# Side-chain changes in a minibinder against a Nocardioides HEAT repeat protein

## Sequences and site

The target is a HEAT repeat domain-containing protein from Nocardioides sp. KC13, possibly a single domain of it. The binder is a 93-residue minibinder.

Target sequence: MIATATELLGLLADESPESVRRIRHDTAPAEVWLEVLQRAPEHADTVALNKALPLTVLRVLAKSEDSRVRFAVVQKKRLSSDLLTQLATDPDEGIRLAVAEHRNTAQSTLRTLATDSWDRVRDAAERRLEDKSGS

Starting binder sequence: RRRLARYLYIQAIERLYREFDSEIERRARRAERDAAAEAERREYAEFRYDIRKAYYAILDADDDDDDDDDSLRRLRARLRPYAERYERFRARQ

Predicted structure:
């Protein structure tokens, strides 16, 4: 458990094995993550690797200018379908492909991705639509 | 002791991933300006996606497997094809 922004900033600066493990795995209140992202935006890619980020934090990270941060968001297994629909129009084609492959992506979003400019995105979306239509 | 070795190995992979992603993106931007090739740009996009997925697969394996010798061997095996692809990618400059 990380309780304060000061504690999290200390872990980010320390870079020891234990500090890196804690940053990746510990829970923290959403306001702790959000304060650190505002004060130290250079650490957004490291913050994005945390396994327990609240949805409010993921929404902020999904709007990052850094595609590595947005890609980390789309890797979260419990990502909401709303956020996946937002990421389905991402300028980074790799993020769109990850949305097409994500288990929580809505059928309507997959239908949009089936018309994507990249054939790999279209193929992934089509395979998902075929799997969902079989019953 | 094995925890420290795993940590250092994962940190090395993380640095390589950041370097790979940045370099591949830079070359993709250059290819767009040269008007050379939708095919070349697409090749960079495919390679970039494969590297990104390998990185997250390695991170997931680290989270799921605890400190045994087989875990390190599996991580090494997962990394080797991507390291070889990266070296071929660099050599094409």
């Amino acid at each position: 458990m990380i309780a304060t922004a000061t504690e999290l900033l200390g872990l980010l600066a320390d870079e020891s094995p234990e500090s890196v493990r804690r940053i990746r795995h510990d829970t923290a209140p959403a306001e702790v993550w959000l304060e650190v992202l505002q004060r130290a935006p250079e650490h957004a890619d490291t913050v994005a690797l945390n396994k327990a980020l609240p949805l409010t934090v993921l929404r902020v990270l999904a709007k990052s200018e850094d595609s590595r941060v947005r890609f980390a968001v789309v890797q979260k297994k419990r990502l909401s379908s709303d956020l996946l629909t937002q990421l389905a129009t991402d300028p980074d084609e790799g993020i769109r492909l990850a949305v097409a492959e994500h288990r929580n992506t809505a059928q309507s979003t997959l239908r949009t991705l089936a018309t994507d400019s990249w054939d790999r995105v279209r193929d992934a979306a089509e395979r998902r639509l075929e799997d969902k239509s079989g019953s | 002791r094995r925890r420290l070795a795993r940590y250092l190995y994962i940190q090395a992979i993380e640095r390589l991933y950041r370097e790979f992603d940045s370099e591949i993106e830079r070359r993709a931007r250059r290819a767009e300006r040269d008007a050379a090739a939708e095919a070349e740009r697409r090749e960079y996009a495919e390679f970039r996606y494969d590297i990104r997925k390998a990185y997250y697969a390695i991170l997931d394996a680290d989270d799921d497997d605890d400190d045994d010798d087989d875990s390190l061997r599996r991580l090494r095996a997962r990394l080797r094809p991507y390291a070889e692809r990266y070296e071929r990618f660099r050599a094409r400059q």

The site is mostly helical. Binder helix 1 runs from target Glu15 and Pro17 past Arg24 to Arg68. Binder helix 2 covers a largely nonpolar surface that includes target Leu49, Phe71, Ala72 and Leu97, bordered by Asp92, Glu93, Trp118 and Arg120. An acidic binder loop then meets target Arg24, His25 and Lys51.

All structures and effects on binding are computed, and none has been checked by experiment. Each round modifies the reference, the best design so far, which is initially the starting binder.

## Round 1: Arg48Glu + Arg52Lys

Arg48Glu + Arg52Lys is predicted to weaken binding greatly. In the reference, both helix 2 arginines hydrogen-bond to target Ser67 and form salt bridges with target Asp92. Glutamate could repel that aspartate, and lysine offers fewer hydrogen-bonding options than arginine. The variant cannot be placed reliably on the target, however, so these explanations remain inferences.

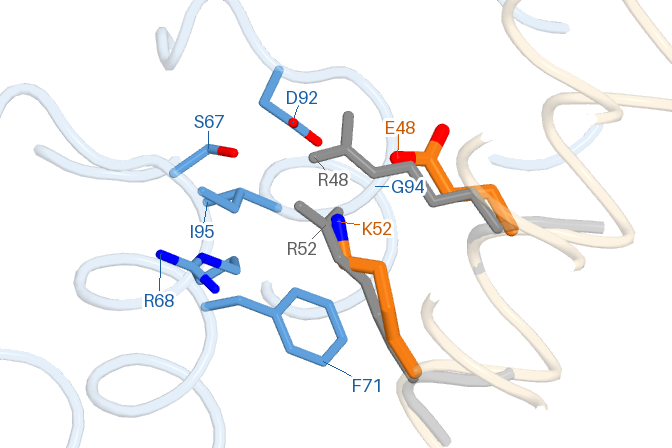
Arg48Glu + Arg52Lys near target Ser67, Phe71 and Asp92, with old side chains in gray, new ones in orange and target residues in blue. Here and below, any dashes link polar atoms that lie close in one sampled model; some don't hold up in repeat predictions, and the text doesn't count them.

## Round 2: Arg52Ser

Arg52Ser scores below the reference. Serine still touches target Phe71 but loses the hydrogen bond to target Ser67 and the salt bridge to target Asp92. New contacts elsewhere, including a salt bridge from binder Arg42 to target Glu93, apparently do not replace the reach and charge of arginine here.

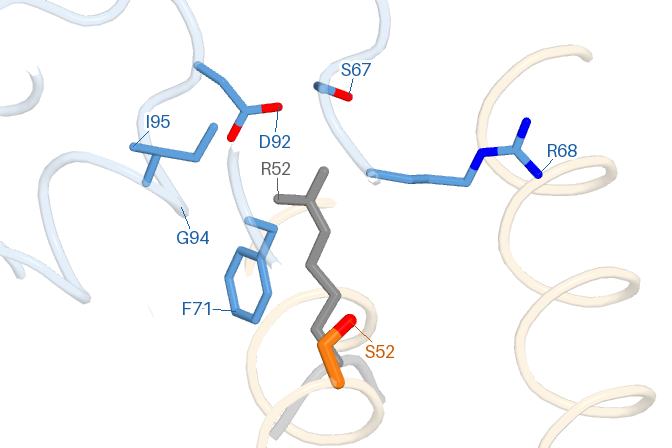
Arg52Ser beside target Ser67, Phe71 and Asp92.

## Round 3: Ala45Pro

The calculation disfavors Ala45Pro. Both residues rest against target Glu93 and Trp118, but nearby binder Arg42 loses its packing with that tryptophan. Proline lacks the backbone NH needed for helical hydrogen bonding, so a disturbance of helix 2 is a plausible cause.

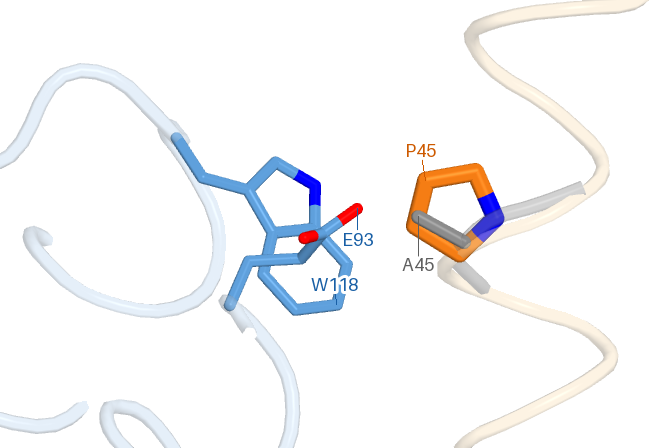
Ala45Pro with target Glu93 and Trp118.

## Round 4: Glu46Leu + Tyr56Asn

Glu46Leu + Tyr56Asn scores about level with the reference and is not kept. Leu46 retains contact with target Trp118, giving up both a salt bridge to target Arg120 and a close approach to the like-charged target Asp119. Tyr56 lies against target Leu49, Phe71, Ala72 and Gln75, whereas asparagine reaches only Gln75. Binder Arg48 and Asp50 also lose their salt bridges. The contacts alone do not explain why these losses are tolerated.

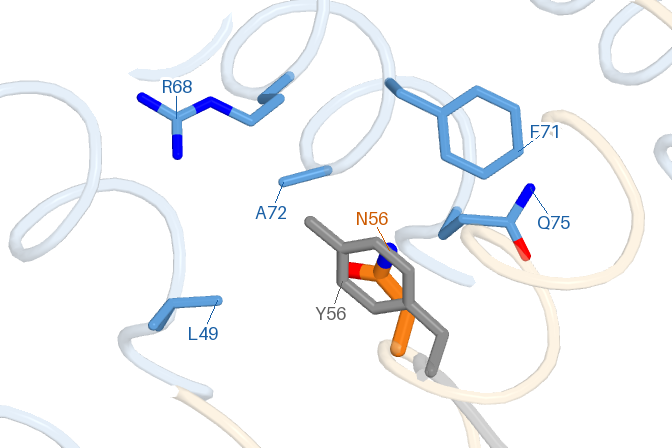
Tyr56Asn among target Leu49, Phe71, Ala72 and Gln75.

## Round 5: Arg42Tyr + Tyr55Arg

Predicted binding is essentially unchanged by Arg42Tyr + Tyr55Arg, and the reference stands. Tyr42 preserves the packing against target Trp118, adds target Glu93 and hydrogen-bonds to target Ser117. Arg55 settles against target Leu49, which the tyrosine only grazes, while binder Arg48 loses its hydrogen bond to target Ser67. Extra contacts do not necessarily improve a prediction.

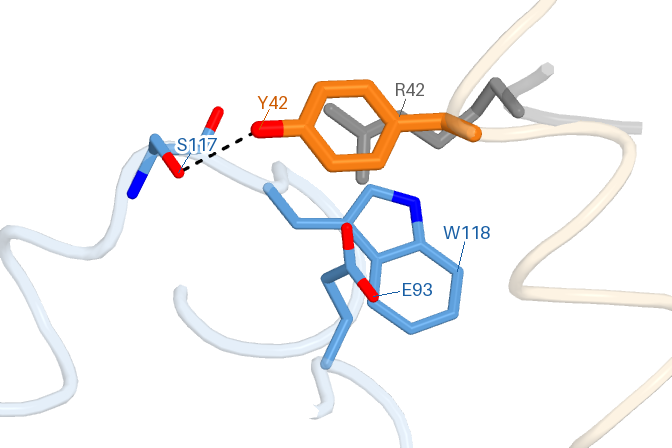
Arg42Tyr near target Glu93, Ser117 and Trp118.

## Round 6: Tyr56Asn

With Tyr56Asn alone, the design is less likely to bind, by the model. Asparagine again keeps target Gln75 but loses target Leu49, Phe71 and Ala72, and several polar contacts rearrange. The likely cost is the loss of an aromatic ring over a nonpolar patch. Comparison with round 4 suggests that Glu46Leu offsets this cost, although it is not examined alone.

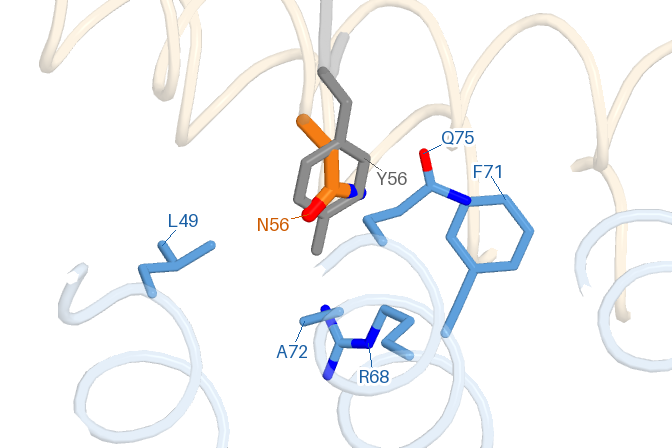
Tyr56Asn facing target Leu49, Phe71, Ala72 and Gln75.

## Round 7: Leu4Phe + Tyr7Asp

Leu4Phe + Tyr7Asp is neither favored nor disfavored by the calculation, and is set aside. Early in helix 1, Phe4 packs against target Pro17 and Glu18, where leucine only brushes the proline. Asp7 gives up tyrosine's hydrogen bond to the target Glu15 backbone and some packing, but forms a salt bridge with target Arg21. Binder Gln11 takes over the backbone hydrogen bond, which may help preserve the balance.

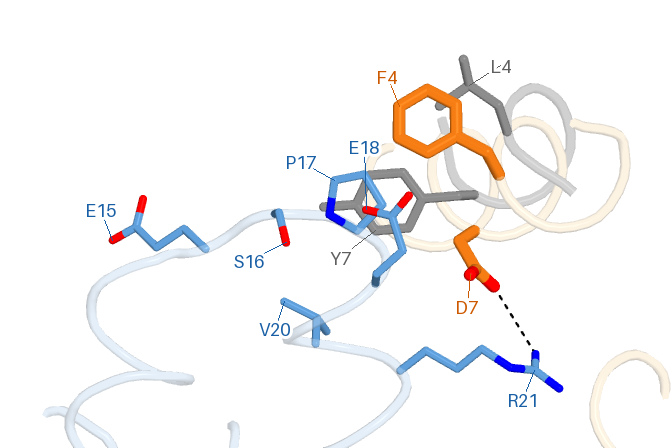
Leu4Phe + Tyr7Asp beside target Glu15, Pro17, Glu18 and Arg21.

## Round 8: Arg48Met

Arg48Met is predicted to weaken binding. Methionine is long but uncharged, and it makes no lasting target contact in place of arginine's links to target Ser67 and Asp92. This isolated change suggests that those polar interactions contribute in the starting design.

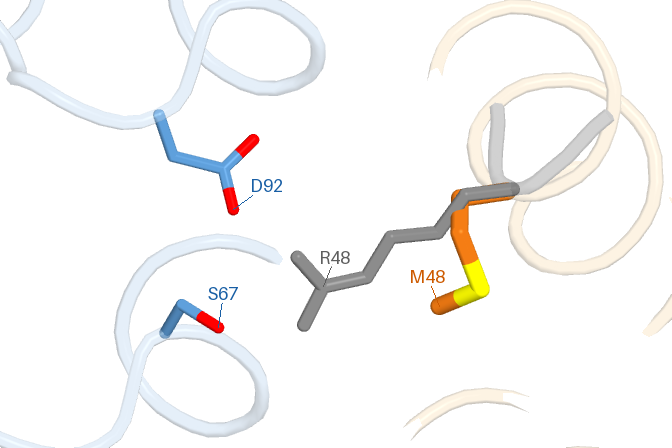
Arg48Met with target Ser67 and Asp92.

## Round 9: Ala45Tyr + Tyr49His

Ala45Tyr + Tyr49His scores below the reference. Despite its size, Tyr45 only skims target Glu93 and Trp118, against which alanine packs. Binder His49 retains target Phe71, Gly94 and Leu97 but loses tyrosine's packing with target Ala98 and Arg120 and its hydrogen bond to target Glu101. A poor fit at position 45, shorter reach at position 49, or both could be responsible.

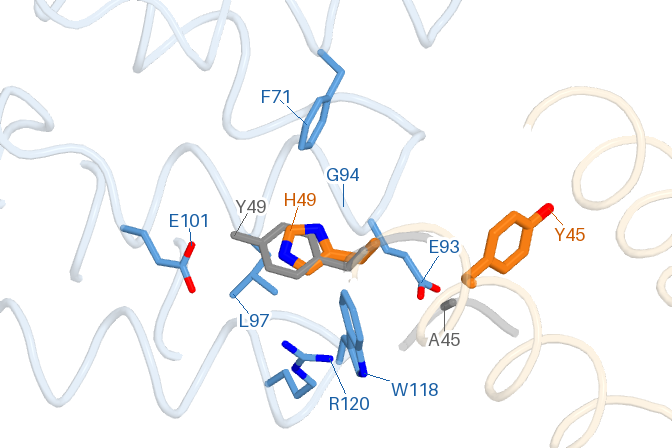
Ala45Tyr + Tyr49His among target Phe71, Glu93, Leu97, Glu101 and Trp118.

## Round 10: Ser22Asp + Arg52Phe

The pair Ser22Asp + Arg52Phe is disfavored by the calculation. Ser22 lightly touches target Arg68, and Asp22 finds no stable partner in this variant. Phe52 keeps the packing against target Phe71 but cannot reproduce the polar bonds to target Ser67 and Asp92. Binder Tyr56 also loses contact with target Phe71. The resemblance to round 2 points toward position 52, though the changes are not separated here.

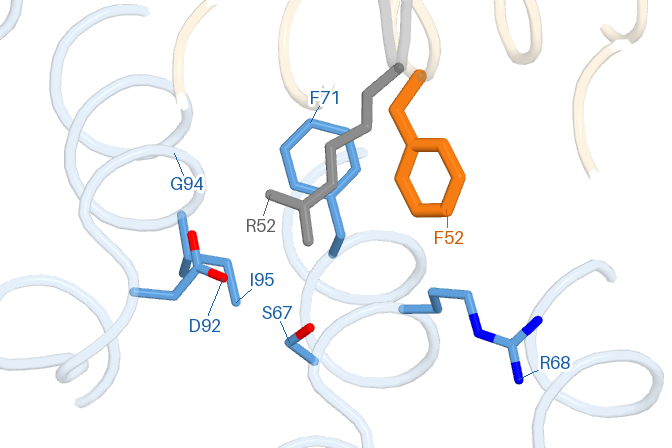
Arg52Phe near target Ser67, Phe71 and Asp92.

## Round 11: Arg48His + Arg52Val

Arg48His + Arg52Val makes binding less likely, by the model. No dependable bound arrangement emerges, so the new contacts are unknown. Histidine is mostly neutral and valine is short and nonpolar, so neither is expected to replace an arginine salt bridge to target Asp92.

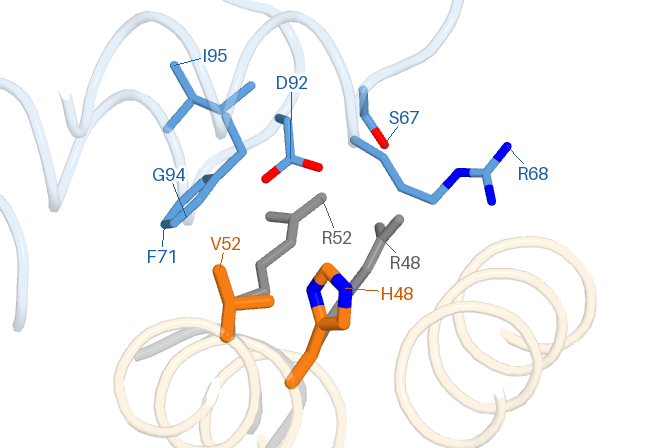
Arg48His + Arg52Val with target Ser67, Phe71 and Asp92.

## Round 12: Tyr7Ala

Tyr7Ala leaves predicted binding about where it was and is not adopted. Alanine keeps contact with target Pro17 but loses target Ser16, Val20 and the Glu15 backbone. As in round 7, binder Gln11 supplies the backbone hydrogen bond instead. The aromatic ring thus appears dispensable in the starting design.

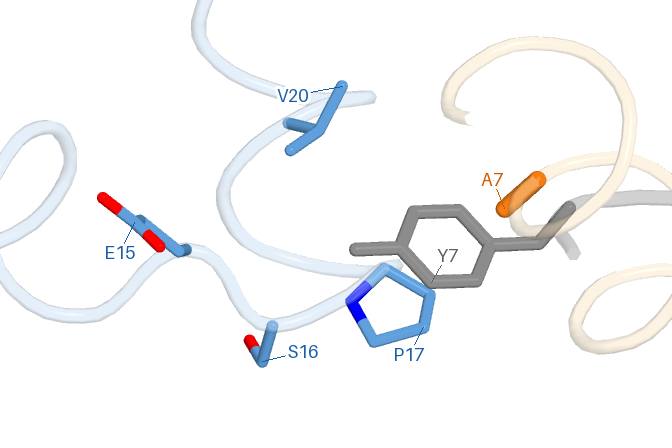
Tyr7Ala beside target Glu15, Ser16, Pro17 and Val20.

## Round 13: Tyr56Ser

Weaker binding is predicted for Tyr56Ser. Serine makes only glancing contact with target Phe71 and Gln75 and misses target Leu49 and Ala72. Binder Lys53 moves against target Phe71, apparently without making up the loss. As with asparagine, a small polar residue seems to leave this patch poorly covered.

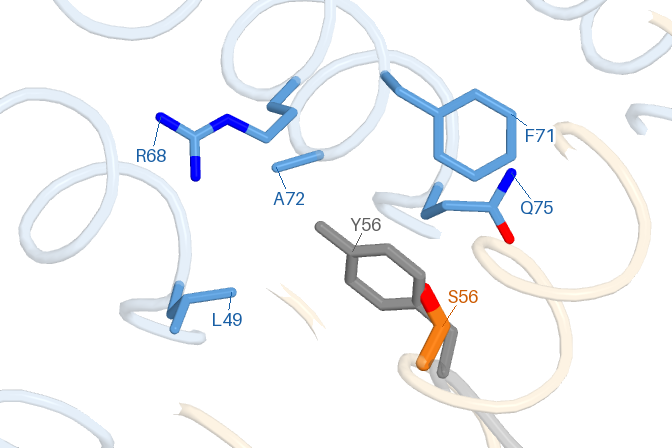
Tyr56Ser among target Leu49, Phe71, Ala72 and Gln75.

## Round 14: Glu14His + Ser22Asp

Glu14His + Ser22Asp is predicted to strengthen binding, and both changes enter the reference. His14 exchanges glutamate's salt bridge to target Arg24 for a light touch on target Leu49. Asp22 forms a salt bridge with target Arg68, which serine only grazes, and binder Asp21 forms one too. In the binder loop, Asp63 replaces Asp62 as the partner of target Arg24, while hydrogen bonds to target His25 and Ser67 are lost.

Better charge pairing around target Arg68 is a plausible reason for the gain. Neither change can be credited alone, however, and Asp22 makes no such bridge in round 10.

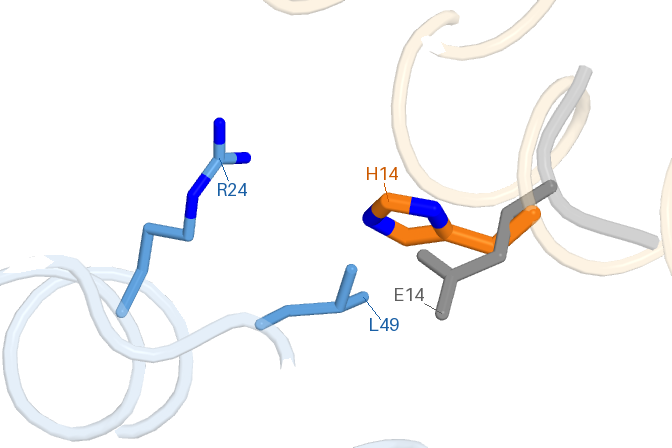
Glu14His with target Arg24 and Leu49.

## Round 15: Leu8Ala

Leu8Ala scores above the updated reference and is carried forward. Leucine has no persistent target contact, and alanine only just reaches target Pro17. The differences lie mainly nearby: binder Leu4 gains packing with target Glu18, and binder Tyr7 packs against and hydrogen-bonds to target His25. Farther away, binder Ala45 loses target Trp118. The benefit is probably indirect, with the small, helix-favoring alanine letting helix 1 settle differently.

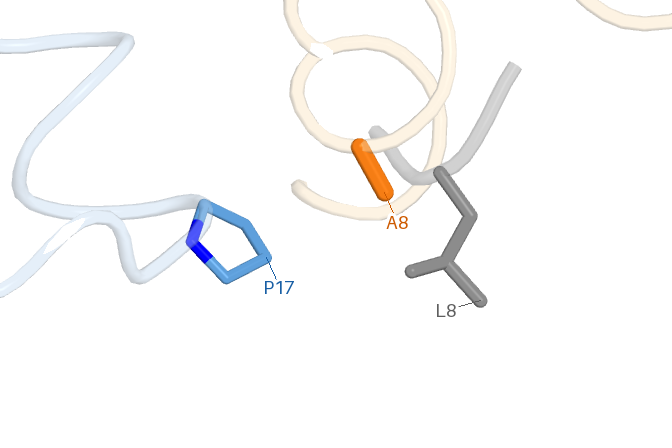
Leu8Ala near target Pro17.

## Round 16: Ala8Met + Glu46Gln

The calculation disfavors Ala8Met + Glu46Gln. Met8 packs more fully against target Pro17. Gln46 keeps target Trp118, removes the negative charge near target Asp119 and hydrogen-bonds to target Arg120. These local contacts do not explain the outcome. Binder Leu59 and Asp62 both lose their links to target Arg24, which may matter, as may the return of bulk at position 8.

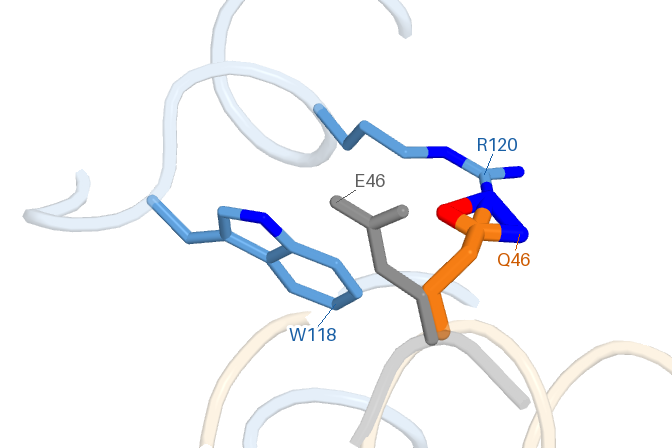
Glu46Gln beside target Trp118 and Arg120.

## Round 17: Tyr17His + Tyr56Arg

Tyr17His + Tyr56Arg scores far below the reference. Binder His17 lies against target Arg68, as the tyrosine does. Arg56 keeps only target Gln75 from the old patch and brings positive charge close to target Lys76, while binder Lys53 loses target Phe71. Lost packing combined with repulsion could explain the large drop, although a contribution from His17 cannot be excluded.

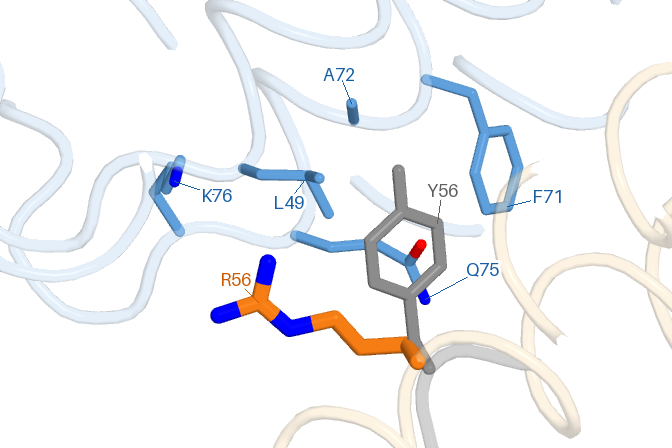
Tyr56Arg among target Leu49, Phe71, Gln75 and Lys76.

## Round 18: Leu4Met + Glu46Arg

With Leu4Met + Glu46Arg, the design is less likely to bind, by the model. Met4 keeps target Glu18 but loses target Arg21. Arg46 still packs against target Trp118, but exchanges a like-charge approach to target Asp119 for one to target Arg120, which it also touches. Either that repulsion or the reduced helix 1 packing may account for the result.

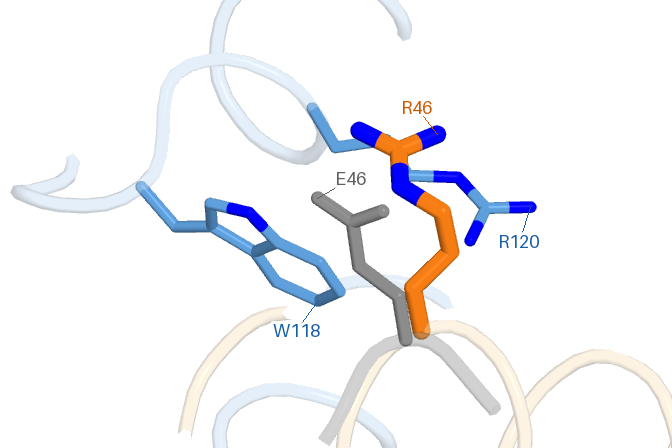
Glu46Arg with target Trp118 and Arg120.

## Final design: Leu8Ala + Glu14His + Ser22Asp

The best design is the reference established in round 15. It scores far above the starting binder, and its interface is predicted with confidence.

Final binder sequence: RRRLARYAYIQAIHRLYREFDDEIERRARRAERDAAAEAERREYAEFRYDIRKAYYAILDADDDDDDDDDSLRRLRARLRPYAERYERFRARQ

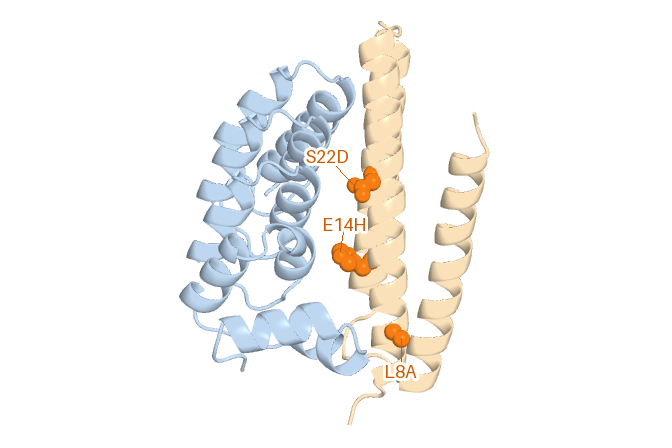
The final complex, with the target in pale blue, the binder in pale orange and the side chains from Leu8Ala + Glu14His + Ser22Asp as orange spheres.

## What the predictions favor

On helix 2, the predictions favor aromatic cover around target Phe71. Binder Tyr56 spans that residue and target Leu49 and Ala72, and small polar replacements are disfavored on their own. Binder Tyr49 combines nonpolar packing with a hydrogen bond to target Glu101, although its importance is inferred from a paired change.

Arginine is preferred at binder position 52, where it joins target Ser67, Phe71 and Asp92. Binder Arg48 is favored over methionine in the starting design, though it is not among the final contacts.

On helix 1, the favored combination has a small residue at position 8, histidine at 14 and acidic residues at 21 and 22. In the final model, His14 hydrogen-bonds to target Thr46 and packs against target Leu49, while both aspartates pair with target Arg68. Binder Asp60, Asp62 and Asp63 extend this charge matching to target Lys77, Arg24 and Lys51, respectively. Binder positions 4, 7, 42 and 55 tolerate the changes made in the starting design.

The predictions argue against removing the binder arginines near target Asp92, shrinking Tyr56 or placing proline at position 45. With less certainty, because the evidence comes from paired changes, they also argue against bulk at binder position 45 and positive charge at positions 46 and 56.